Biochemist: An aspartate lodged among leucines stands out in this site on our target, a DUF6036 domain-containing protein from Verrucomicrobiota. The binder is a nanobody, numbered sequentially.

Target: MTLIALQHLLRSAAALADDRQFLVLGSAALLASLPELGEAEGLLTSTYDADLCPDPFDELTAVMLDEALGEDRAYFRKHGYHADILRDSILQTLPAGWRGRLVDVPGCPDAHALDPHDLAAVKLLVGRPKDLALVRQLLASGRLDPRILRERTEALDLPVESKPALFVRFDAVAGAGNG

Starting nanobody: QVQLQESGGGLVQAGGSLRLSCAASGGDLDFSAMAWFRQAPGKAREFAAGITYNGIITDYEDSVKGRFTISRDNAKNTMYLQMNSLKPEDTAVYYCAADRGLGFWTARYGGRRIYWGKGTQVTVSS

The two are predicted to dock like this:
């Protein structure tokens, strides 16, 4: 996924639902801050989806956007990338204060991307090997500050009994780059 | 194609226990978060419990917290729901679900990427 591909997808979404803003929440959100990740040898070269949430959300808008831009639709068959249209219930899991840290997507005035540290905190929460690998690589290259990431991980809205295990994972990921 | 199969439902007296299982097969379920939803007669399907792939992060709806425990065994591709101190209001069809999107649960799953089992009936008699 390149920044140009993300921009084309977002402009297409805006044309279909012109009374909406769009939140970019998955790994494609990094392209707003770190567009080099979408270029040759970049970390996002095998990413073909952008996770989008219409803001405000409604079911009819989400269905229309999915039919136009979703996986296995005409747009995807033509361009090789697609949108995943998320429900706004997912926003309850983001680190506190996330709205105030949104990053403008260049050339897309109706679209805003999750801050890279907020995204990385969500990746730690999810904990798939590919999610942890992405966070580890961003830390190792100096693109994330481990102190800020720790703060954002603490700001996740989840059950208190779940937090100790999350910080064990944080320590494993942030400590792996200290060679 | 992803397939989810629930088992372990049945009739139990109030105060009793049941353990539900959800076996996953086929498709690309590696690293997916999983959840239990339930649907009482005449009500919408609602979130009961969720678990991330690595099992570290769990969540429960308030009415089951402390009574239900979600777990998973990835070597067997199976998720479990241990239900203790059952009440008549726990009577429902219980569905397992897998979310391939962001890899974690929400309070309500929407959208077409959610894989659902066929459900298993739990009936709690007073």
């Amino acid at each position: 996924m390149t920044l140009i591909a993300l921009q084309h997808l977002l402009r297409s979404a805006a044309a279909l639902a012109d009374d909406r803003q769009f939140l970019v929440l998955g790994s494609a959100a990094l392209l707003a801050s770190l567009p080099e990740l979408g270029e040759a040898e970049g970390l996002l070269t095998s990413t073909y989806d952008a996770d989008l949430c219409p803001d405000p959300f409604d079911e009819l808008t989400a269905v229309m956007l999915d039919e136009a831009l979703g996986e296995d639709r005409a747009y995807f068959r033509k361009h090789g990338y697609h949108a995943d249209i998320l429900r706004d219930s997912i926003l309850q899991t983001l680190p506190a204060g996330w709205r105030g840290r949104l990053v403008d997507v260049p050339g897309c005035p109706d679209a805003h991307a999750l801050d890279p540290h907020d995204l990385a905190a969500v990746k730690l929460l999810v904990g798939r090997p590919k999610d942890l690998a992405l966070v580890r690589q961003l830390l190792a290259s100096g693109r994330l500050d481990p102190r800020i990431l720790r703060e954002r991980t603490e700001a996740l809205d989840l059950p208190v009994e779940s937090k100790p295990a999350l910080f064990v994972r944080f320590d494993a990921v942030a400590g792996a780059g200290n060679g | 194609q992803v397939q989810l199969q629930e088992s372990g439902g049945g009739l139990v007296q109030a105060g009793g226990s049941l353990r539900l299982s959800c076996a996953a097969s086929g498709g690309d379920l590696d690293f997916s978060a999983m959840a239990w939803f339930r649907q009482a007669p005449g009500k919408a399907r609602e979130f009961a419990a969720g678990i991330t792939y690595n099992g570290i992060i769990t969540d429960y709806e308030d009415s089951v917290k402390g009574r239900f425990t979600i777990s998973r065994d990835n070597a067997k591709n199976t998720m479990y729901l241990q239900m203790n101190s059952l009440k008549p209001e726990d009577t429902a069809v219980y569905y397992c679900a897998a979310d391939r999107g962001l890899g974690f649960w929400t309070a309500r799953y929407g959208g077409r990427r959610i894989y659902w089992g066929k459900g298993t009936q739990v009936t709690v008699s007073s």

Structural biologist: Every structure and binding outcome here is computed rather than measured.

Biochemist: The binder's I56, in CDR2, rests against target A165 and R169, while G103, in CDR3, grazes V126. How does I56→V + G103→H affect the bound state?

Structural biologist: It is predicted to be destabilised. The mutant has no reliable pose, so contacts cannot tell us which substitution is responsible. We keep the starting design as the template, our best so far.

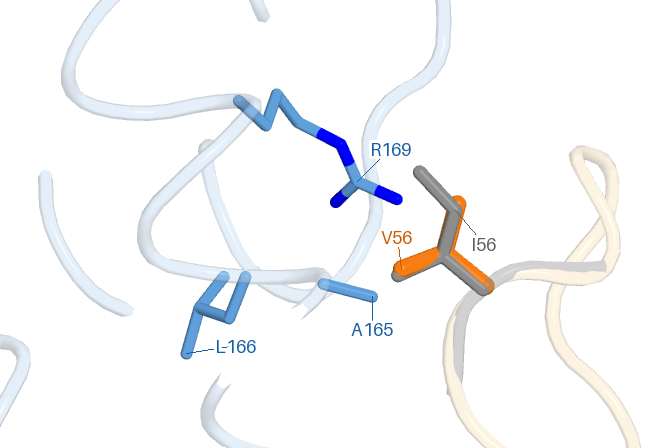
I56→V overlaid on the earlier pose near target A165, L166 and R169, with the old side chain gray, the new one orange and target residues blue. Dashes in these pictures mark polar contacts in a single prediction; some don't hold up in repeat predictions, and the text doesn't count them.

Biochemist: L102, in CDR3, touches that target aspartate, D51, plus L86 and I90. Does the nanobody bind better with L102→F?

Structural biologist: Yes, far better in the prediction. Phenylalanine keeps those neighbours and reaches target L25, G26, L94, L119 and V122, apparently filling a largely hydrophobic pocket. The binder's D30 and Y53 also replace F31 against target R128. This becomes the template.

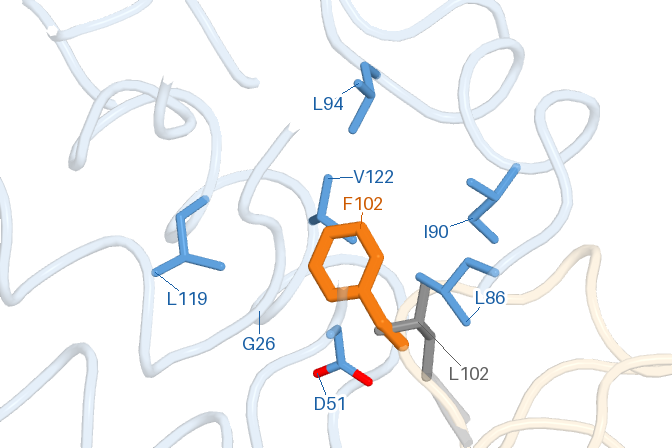
L102→F among target D51, L86, I90, L94, L119 and V122.

Biochemist: T52, in CDR2, only brushes target L125. Might T52→L be expected to bind more poorly?

Structural biologist: Yes, poorer binding is expected. Leucine settles against L125, but the binder's F102 loses target L94, so the local gain may disturb the pocket.

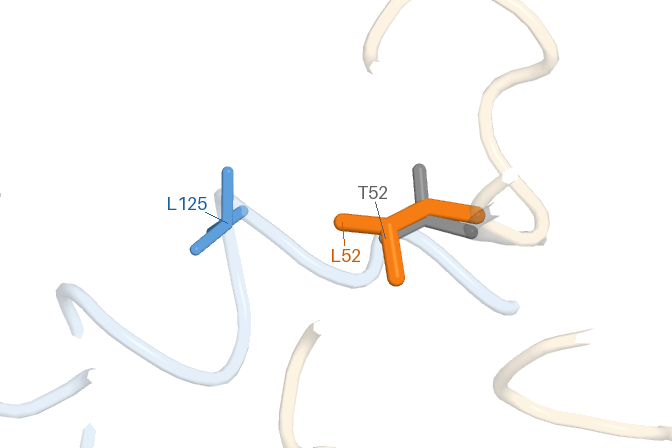
T52→L beside target L125.

Biochemist: F102 sits among the target's leucines and D51. After F102→E, is binding more or less avid?

Structural biologist: Far less avid, the model suggests. The pose shifts, and glutamate bonds with target S27 and K123 but lies near the like charges of D49 and D51. Repulsion and lost hydrophobic contact probably outweigh the new bonds.

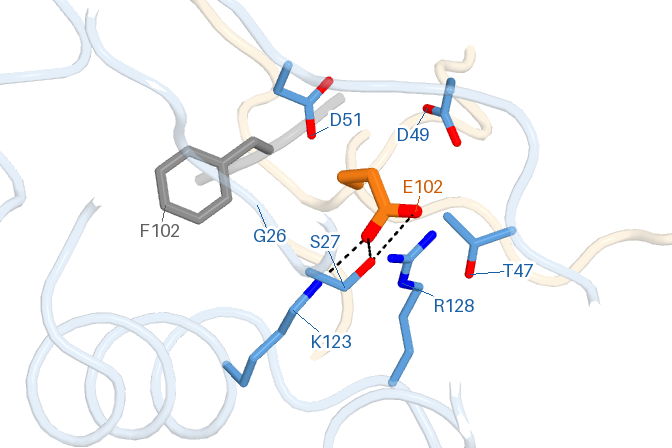
F102→E near target S27, D49, D51 and K123.

Biochemist: R112, in CDR3, pairs with target E59 and lies along A62, V63 and D66, near positively charged R87. What happens with R112→S?

Structural biologist: Predicted binding is roughly unchanged. Serine touches target L86, and the binder's Y109 gains Q92 and T93. Those contacts and relief from R87 may offset the lost salt bridge. The template keeps arginine.

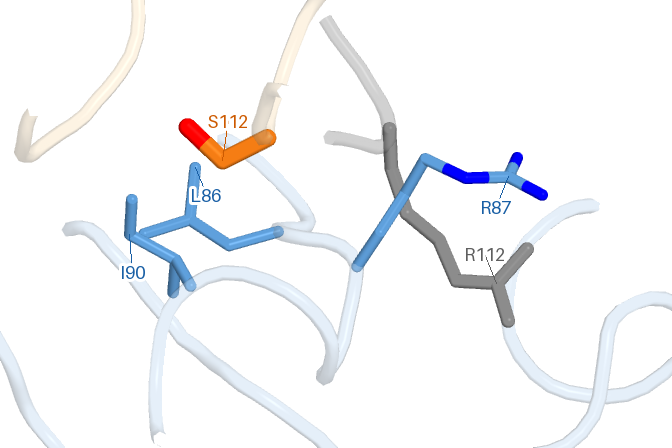
R112→S near target L86, R87 and I90, with the old binder overlaid on the new pose.

Biochemist: N54, in CDR2, leans on target R169. How would you characterise the impact of N54→S?

Structural biologist: The modelled complex is stabilised. Serine hydrogen-bonds to R169 and the backbone of target L125, while its own backbone bonds to that of V126. A smaller side chain probably lets the loop approach closely. We carry it forward.

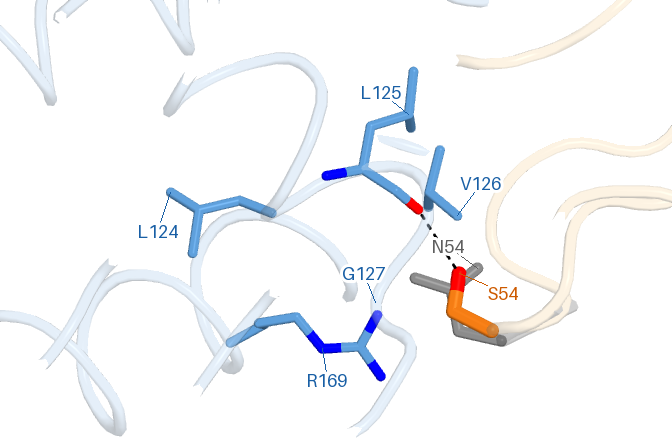
N54→S beside target L125, V126 and R169.

Biochemist: F102 still occupies the target pocket between L25, L86 and L119. Is binding better with F102→G?

Structural biologist: No, it is predicted to be far worse. Only a backbone hydrogen bond to target D51 remains. Glycine adds no charge, so leaving the pocket empty seems costly in itself.

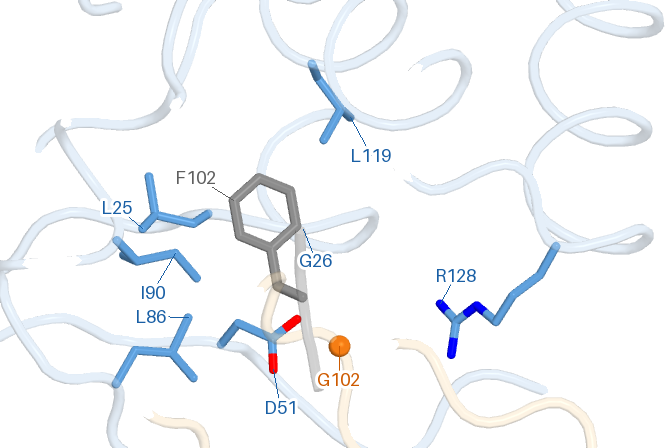
F102→G amid target L25, D51, L86, I90 and L119.

Biochemist: S54 hydrogen-bonds to target L125, V126 and R169. Should we expect S54→T to bind more poorly?

Structural biologist: Yes, much poorer binding is expected. Threonine touches target G127 and R169 but loses those hydrogen bonds, and the binder's Y53 leaves V126. The extra methyl probably obstructs the close approach.

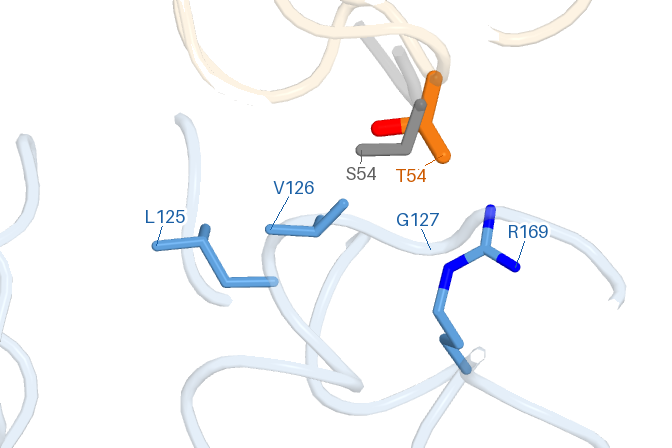
S54→T near target L125, V126, G127 and R169.

Biochemist: S54 has those same bonds in the template. In CDR3, F104 skims target I90 and V126, and Y109 rests on S89. Is S54→G + F104→Y + Y109→R more or less avid?

Structural biologist: Apparently neither; computed binding looks unchanged. Glycine keeps the backbone bond to V126, consistent with small size mattering there. Tyrosine meets target T93 and L125, while arginine lies against the like-charged R87. Gains and losses may cancel, and the template stays.

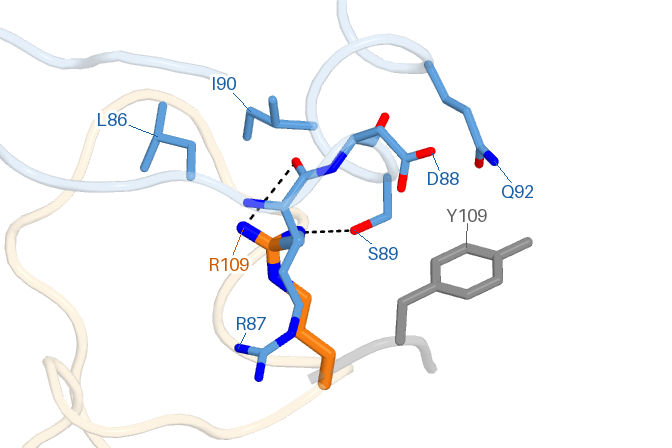
Y109→R near target R87, S89 and Q92.

Biochemist: D30, in CDR1, touches target R128 and pairs with K130. Y53, in CDR2, spans the target loop from V126 to P129, and Y109 meets S89. What happens with D30→L + Y53→I + Y109→T?

Structural biologist: Predicted binding gets much weaker. Leucine loses the salt bridge, isoleucine retains only R128, and threonine still meets S89. A looser hold on that basic stretch is the likely cause, though no substitution is isolated.

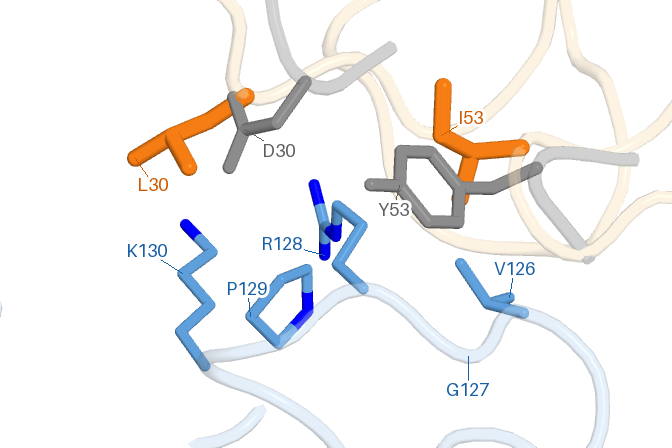
D30→L and Y53→I along target V126 to K130.

Biochemist: T52 brushes target L125, and I57, also in CDR2, contacts L125 and L158. What does T52→L + I57→L do to the bound state?

Structural biologist: It is predicted to be stabilised, giving a new template. L52 presses against L125 and L57 keeps both partners, although the binder's S54 loses its bond to R169. The leucines may fit this hydrophobic patch better together. T52→L alone was unfavourable, but that preceded N54→S, so I cannot credit I57→L alone.

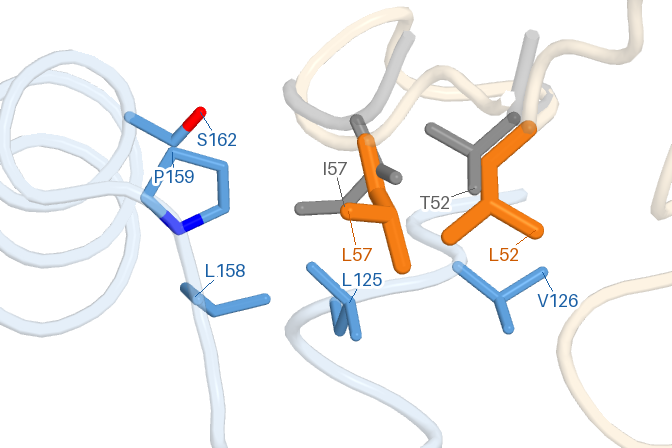
T52→L and I57→L beside target L125, L158 and P159.

Biochemist: In CDR3, G101 grazes target R128, W105 has no lasting contact, and R113 pairs with D72. Is binding better with G101→Q + W105→Y + R113→K?

Structural biologist: Yes, better in the model, and all are kept. Glutamine hydrogen-bonds to target D84 and touches L86, lysine pairs with D84, and tyrosine makes no steady contact. The binder's R112 also gains a bond to the backbone of target I85. Polar anchoring along this strand plausibly helps, but the credit belongs to the set.

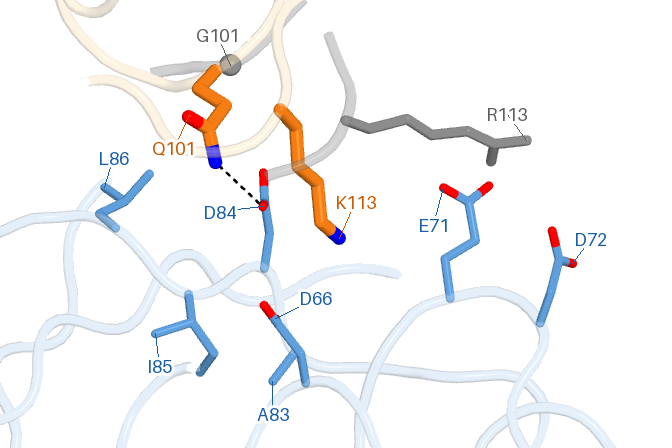
G101→Q and R113→K near target D72, D84 and L86.

Biochemist: Y53 covers target V126, G127, R128 and P129. Might Y53→R bind more poorly?

Structural biologist: Yes, poorer binding is expected. Arginine keeps only V126 and R128, and the binder's D30 loses its backbone bond to R128. A flat ring probably covers this already positive surface better than a flexible cation.

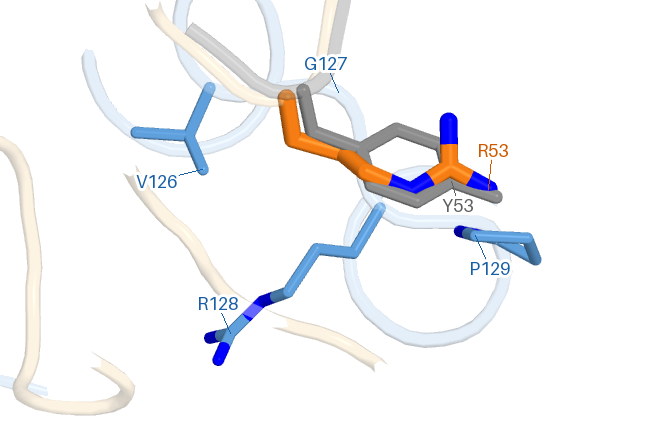
Y53→R against target V126, G127, R128 and P129.

Biochemist: L52 touches target L125, F104 now lies on T93 and L125, and Y109 meets S89. Is L52→F + F104→P + Y109→F more or less avid?

Structural biologist: Much less avid, by the prediction. F52 still meets L125, but P104 and F109 make only glancing contact, and the binder's R112 loses its bonds to target D66 and I85. Proline may distort CDR3, although the effects cannot be separated.

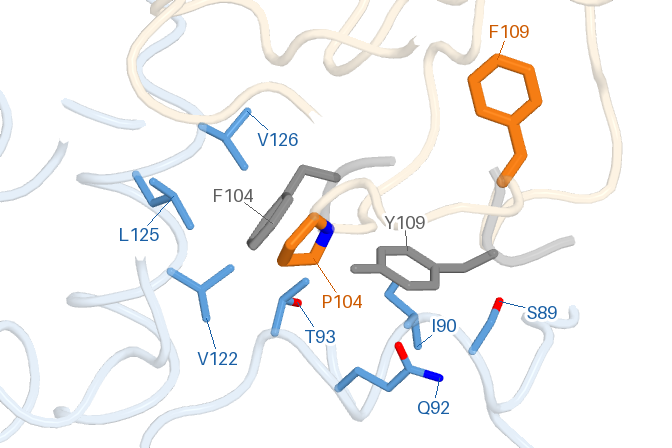
F104→P and Y109→F near target S89, I90, T93 and L125.

Biochemist: F102 fills its pocket, now reaching target L114 too, and Y109 remains on S89. What happens with F102→V + Y109→L?

Structural biologist: Modelled binding gets weaker. Valine only skims target D51 and R128, and leucine leaves S89 to graze R87. Valine is probably too short for the pocket, in line with the other mutants there, though Y109→L may contribute.

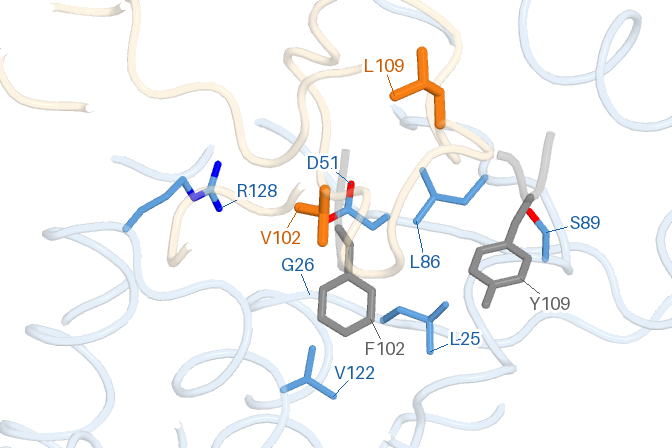
F102→V and Y109→L near target L25, D51, L86, S89 and V122.

Biochemist: G110, in CDR3, bonds through its backbone to target R87. How does G110→L affect the bound state?

Structural biologist: It is essentially unaltered in the prediction. Leucine keeps that bond and adds no contact, so the side chain seems to matter little. Glycine stays.

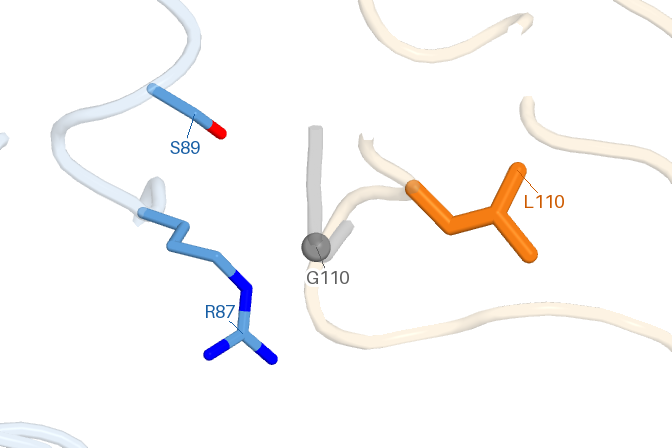
G110→L beside target R87 and S89.

Biochemist: Which design is best overall?

Structural biologist: The template carrying T52→L + N54→S + I57→L + G101→Q + L102→F + W105→Y + R113→K. It has a confidently modelled interface and is predicted to bind far better than the start.

Final nanobody: QVQLQESGGGLVQAGGSLRLSCAASGGDLDFSAMAWFRQAPGKAREFAAGILYSGILTDYEDSVKGRFTISRDNAKNTMYLQMNSLKPEDTAVYYCAADRQFGFYTARYGGRKIYWGKGTQVTVSS

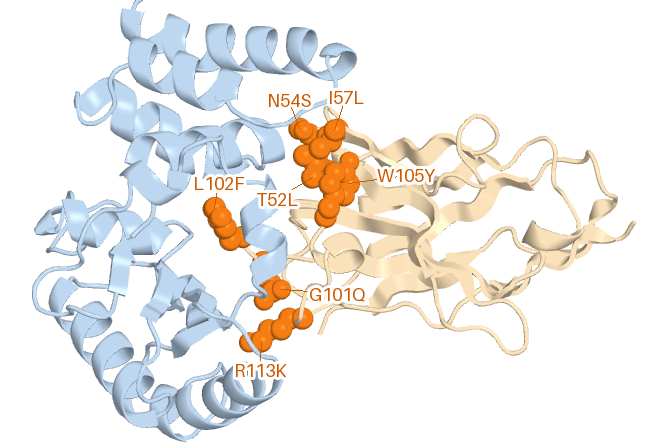
The final complex, with the target pale blue, the binder pale orange and side chains differing from the start as orange spheres.

Biochemist: So what does this target want from a binder?

Structural biologist: Above all, the predictions favour a large hydrophobic ring at binder position 102, filling the pocket lined by target L25, L86, L119 and V122. They favour a small residue at 54, bonding to the target backbone around V126, and tyrosine at 53 across the adjoining loop.

The best model also sets aliphatic side chains at 52, 56 and 57 against the patch around target L125, L158 and A165, and a ring at 104 against T93. Binder D30 pairs with target K130, while Q101 and K113 meet D84. These preferences are less certain, since they come from combined substitutions. Positions 110 and 112 tolerate the replacements tried.

The predictions argue against a small or acidic residue at 102, threonine at 54, arginine at 53 and, more tentatively, proline at 104.